Designing a minibinder against immunity protein 50 from Kutzneria

The target is immunity protein 50 of a polymorphic toxin system from Kutzneria.

Target sequence: MSELWSSDRSFHPMQFTVSHSRLVLRGFGDSTEDYIDVEFIGVDRMELSRIMSGGIVLRTVETHEGYRPRESPRALLQVEIEWPGGVGFVAAQLVRVIRHSAGGVDPELVLVEPERAE

Starting binder: RSLERELAENGPQVIDANGRLRIKPLTGEPYIEILFAGKIRFLLRYDPKTDRITLERLPDPDEEQQ

All structures and binding effects here are model predictions, and experiments might show otherwise.

The first variant, D51G/I53L, scores below the starting binder, which remains the template, the best design so far. In the binder's fifth strand, D51 forms a salt bridge with target R50, and I53 makes a backbone pairing with target L48. The variant cannot be placed reliably on the target, so neither mutation can be singled out.

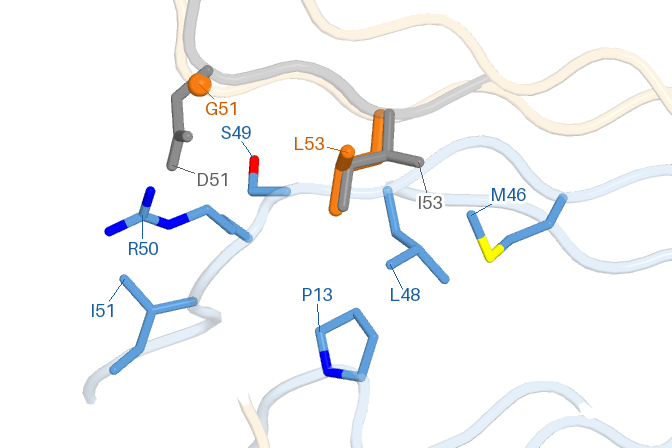
D51G and I53L near target P13, M46 and L48 to I51, with old side chains gray, new ones orange and target residues blue. Each close-up shows one of several predicted models, with close polar atoms joined by dashes; a bond that most other predictions lack is treated as absent in the text.

Q13N/Y46F/R52S is predicted to be deleterious. Binder Q13 only grazes the target, but Y46 hydrogen-bonds to target R50, and R52 forms a salt bridge with target E47. Phenylalanine lacks the hydroxyl and serine the charge, which may explain why no clear binding mode emerges.

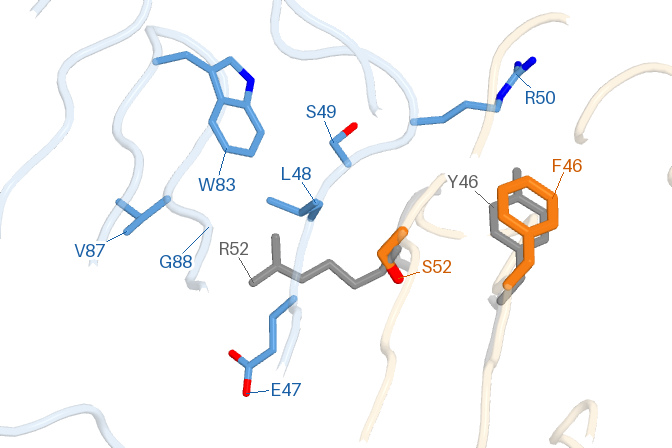
Y46F and R52S near target E47, R50 and V87.

Predicted affinity is also lower for V14P/L58Y, whose placement is uncertain. V14, in the binder's first strand, rests against target F16, while loop residue L58 is peripheral. Proline lacks a backbone NH and may distort the strand.

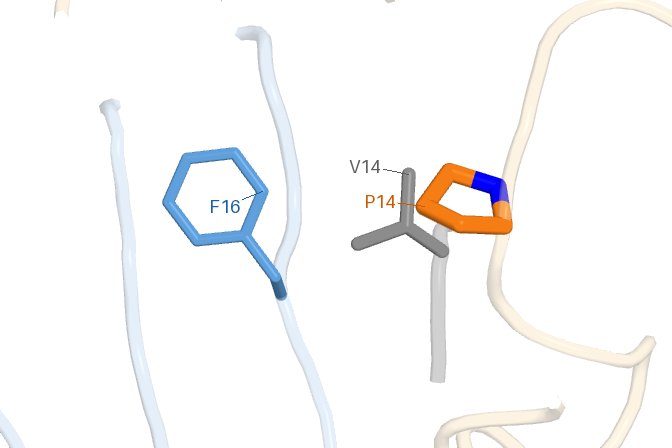
V14P beside target F16.

R5Q/I34A/A37Y is expected to enhance affinity and becomes the template. Binder positions 5 and 34 have little target contact before or after. In the third strand, Y37 reaches target V18 and S19, which alanine did not. The binder shifts, and its L35 replaces F36 against V18. The added ring plausibly helps, though it is not tested alone.

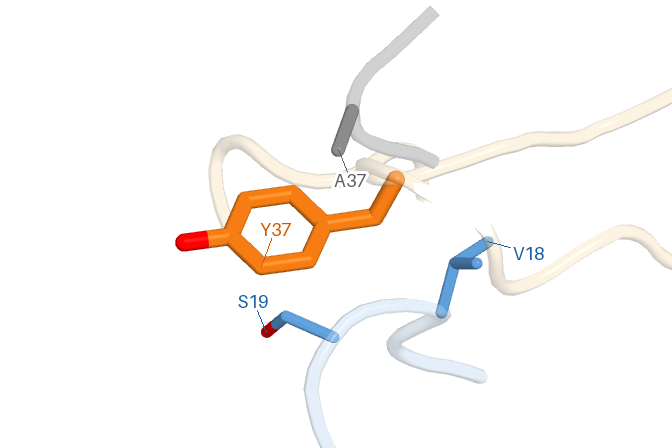
A37Y beside target V18 and S19.

P12F/I53L scores far above the template and replaces it. Binder P12 had no stable contact in the shifted arrangement, whereas F12 lies against target P13, M14, Q15, F16 and L23. Binder L53 keeps the backbone pairing with L48 and the contact with M46, while exchanging target R50 for P13. Burying this largely nonpolar patch probably drives the gain, though the two mutations share the credit.

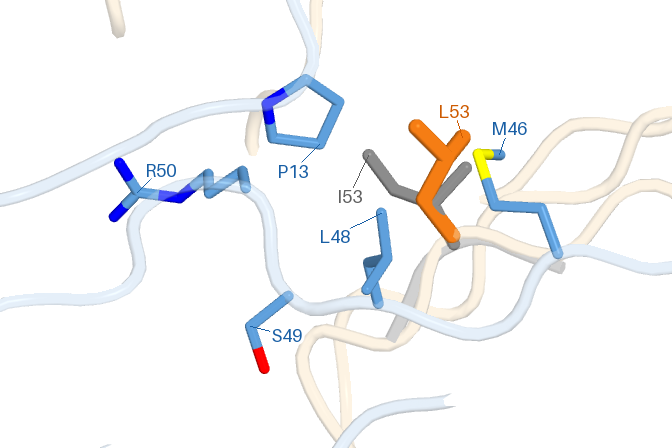
I53L among target P13, M46, L48, S49 and R50.

I15L/R52K/E63V is predicted to be neutral, and the template stays. Like isoleucine, binder L15 touches target T17 and makes backbone hydrogen bonds to F16 and V18. Binder K52 loses the salt bridge to target E47, which therefore seems dispensable here, and V63 has no lasting contact.

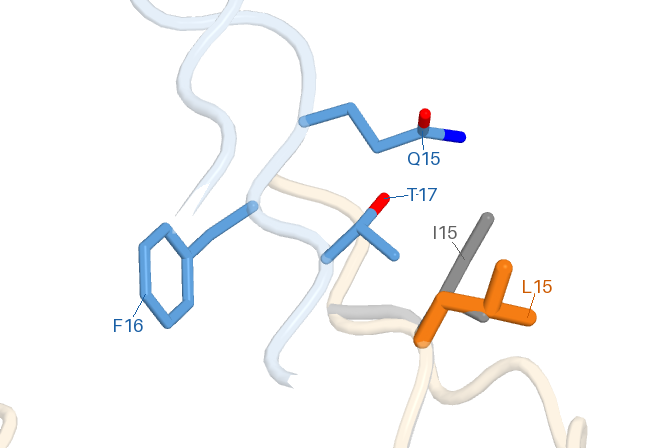
I15L beside target Q15, F16 and T17.

By the model, F12Y/F42W/R57E is much less likely to bind, and it has no dependable placement. A hydroxyl at binder position 12 may suit the nonpolar patch poorly, and tryptophan may crowd the site where F42 meets target F16 and S21. Binder E57 removes a like-charge approach to target R70 but could create one with D44. Any of these may contribute.

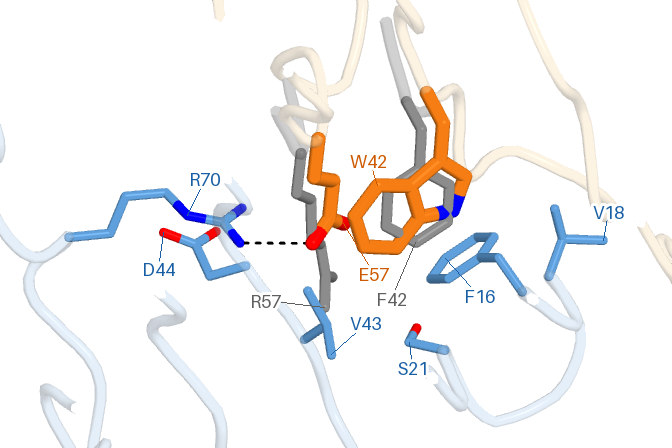
F42W and R57E near target F16, V18, S21, V43, D44 and R70.

L7Q/V14N is expected to reduce affinity. In the binder's helix, Q7 still touches target H12 and F28, and N14 grazes F16 as valine did. These contacts do not explain the decline, although the hydrogen bond from binder Q13 to target Q15 disappears nearby.

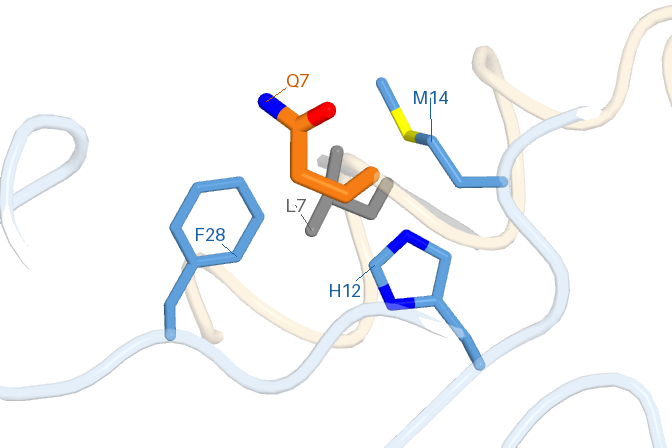
L7Q near target H12, M14 and F28.

L35F/Y37F/L58I scores level with the template and is not kept. Binder F35 retains target V18 but loses F16, and I58 only skims target R70. Binder F37 covers V18 and S19 as tyrosine did, suggesting that the hydroxyl adds little.

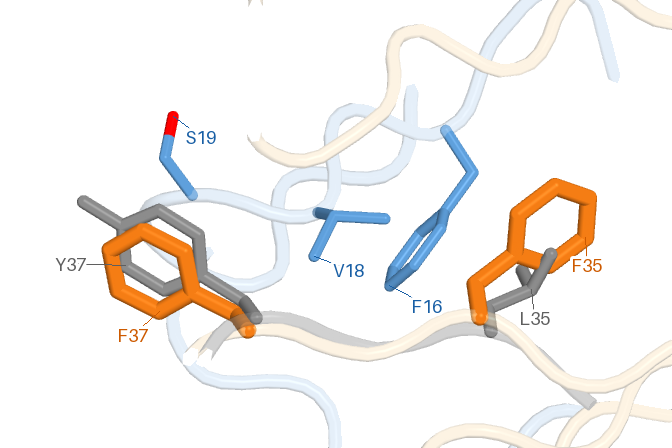
L35F and Y37F near target F16, V18 and S19.

For L3V/F42V/L58I, predicted affinity is much lower. Binder V3 loses target T32, and V42, in the fourth strand, keeps F16 but no longer reaches S21. The neutral variants also lost the T32 contact, and one carried L58I, so the smaller side chain at position 42 is the likeliest cause.

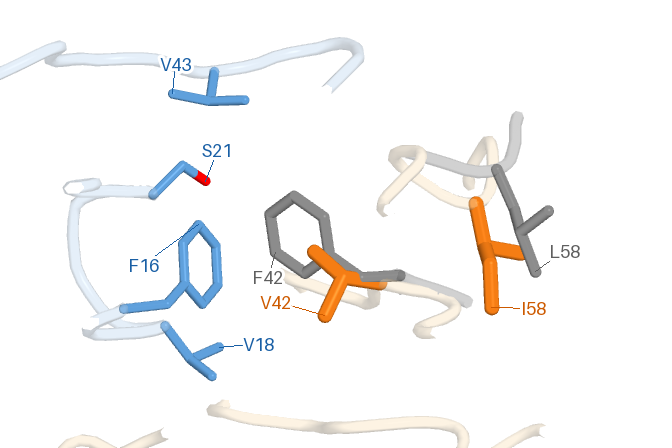
F42V and L58I, with target F16, V18, S21 and V43.

F42A/P59V is predicted to be strongly deleterious. Binder A42 loses both target F16 and S21, while loop residue V59 gains a contact with target R70. Removing the ring probably leaves a gap for which this peripheral contact cannot compensate.

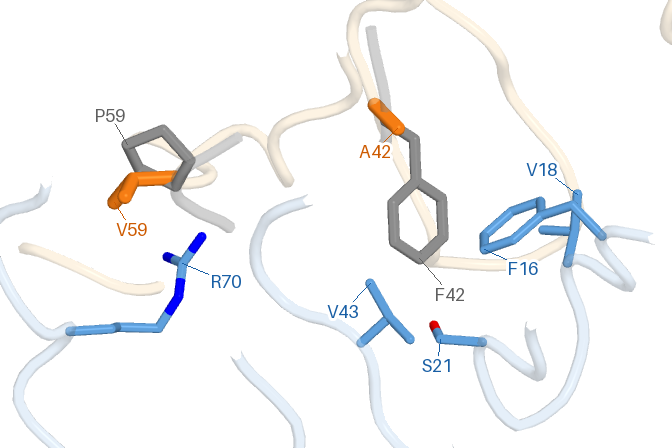
F42A and P59V near target F16, V18, S21, V43 and R70.

A17F/L26Q/L53K scores far below the template. Binder F17 finds no stable partner, and Q26 gives up leucine's packing against target R50. Binder K53 preserves the backbone pairing with L48 but loses target P13 and M46. A charged side chain probably suits that nonpolar surface poorly.

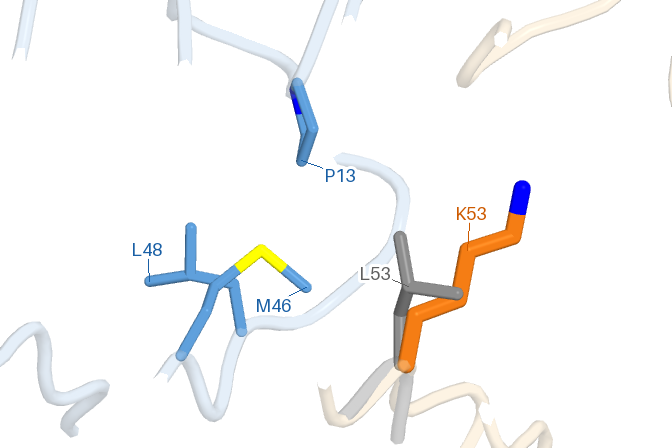
L53K near target P13, M46 and L48.

F36Y/E63D leaves predicted affinity about unchanged and is not adopted. Either ring at binder position 36 merely brushes target V18, and D63 loses only a marginal contact with R70.

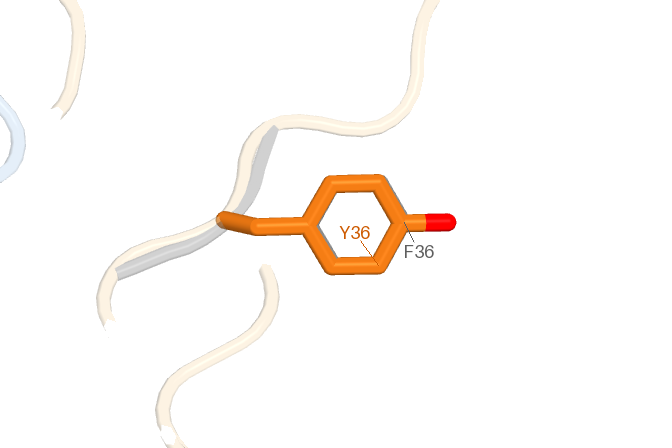
F36Y, with no target residue close enough to be drawn.

D16E/F42Q is expected to reduce affinity sharply. Binder position 16 has little contact in either form. Q42 hydrogen-bonds to target S21 and the backbone of V43, but loses the packing on F16, and the binder shifts. The new polar bonds appear to be a poor substitute for the ring.

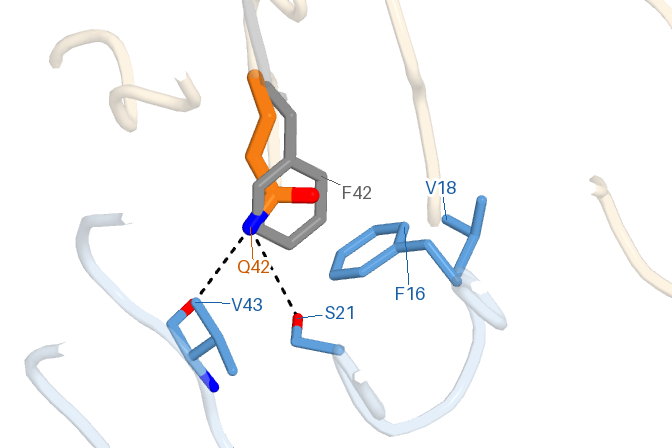
F42Q among target F16, V18, S21 and V43.

I15T/E63Q is less likely to bind, by the model. Binder T15 keeps its backbone bonds to target F16 and V18 but stops packing on Q15 and T17. Other mutations at position 63 appeared in neutral variants, so the smaller, more polar threonine is the likelier cause.

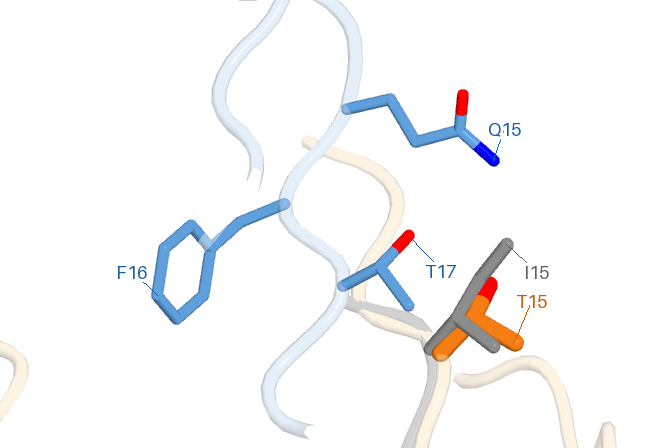
I15T beside target Q15, F16 and T17.

L7D/D51G is predicted to be beneficial and becomes the template. Binder D7 loses target H12 and F28. Binder G51 gives up the salt bridge with target R50 but bonds to it backbone to backbone, perhaps aided by glycine's flexibility. The contacts do not fully explain the gain. Both D51G and I53L, which scored lower together in the starting binder, are now carried forward, suggesting that their effects depend on the surrounding sequence.

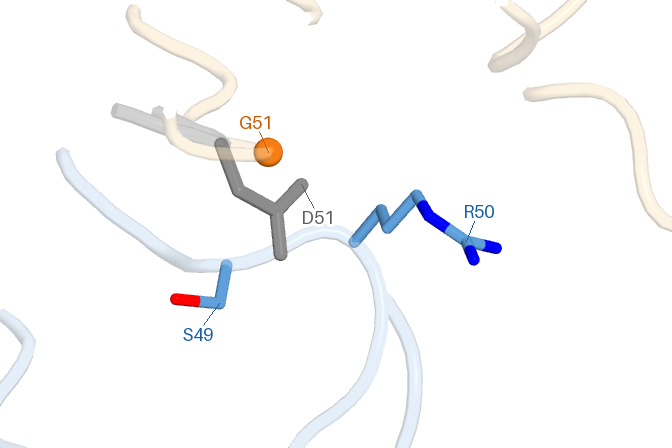
D51G beside target S49 and R50.

This variant is the best overall, scoring far above the starting binder with a confidently modelled interface. It carries R5Q/L7D/P12F/I34A/A37Y/D51G/I53L.

Final binder: RSLEQEDAENGFQVIDANGRLRIKPLTGEPYIEALFYGKIRFLLRYDPKTGRLTLERLPDPDEEQQ

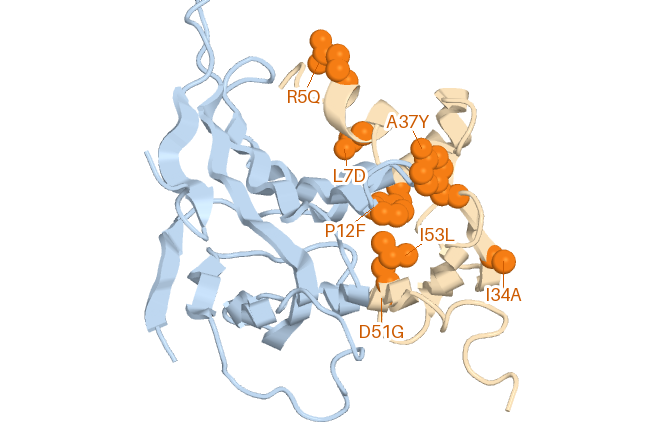
The final complex, with the target pale blue, the binder pale orange and the side chains that differ from the start as orange spheres.

The predictions favor a binder that pairs its backbone with two stretches of the target: binder Q13 and I15 with target M14, F16 and V18, and binder G51, L53, L55 and R57 with target R50, L48, M46 and D44. Nonpolar side chains complete the interface. Favored are phenylalanine at binder position 12 over target P13 to F16 and L23, phenylalanine at 42 against F16 and S21, leucine at 53 against P13 and M46, isoleucine or leucine at 15, and an aromatic ring at 37 over V18 and S19.

The predictions disfavor variants with a smaller, larger or polar residue at binder position 42, lysine at 53, threonine at 15, or proline or asparagine at 14, although each was tested alongside other mutations. Once the nonpolar contacts are in place, the salt bridges to target E47 and R50 each appear optional.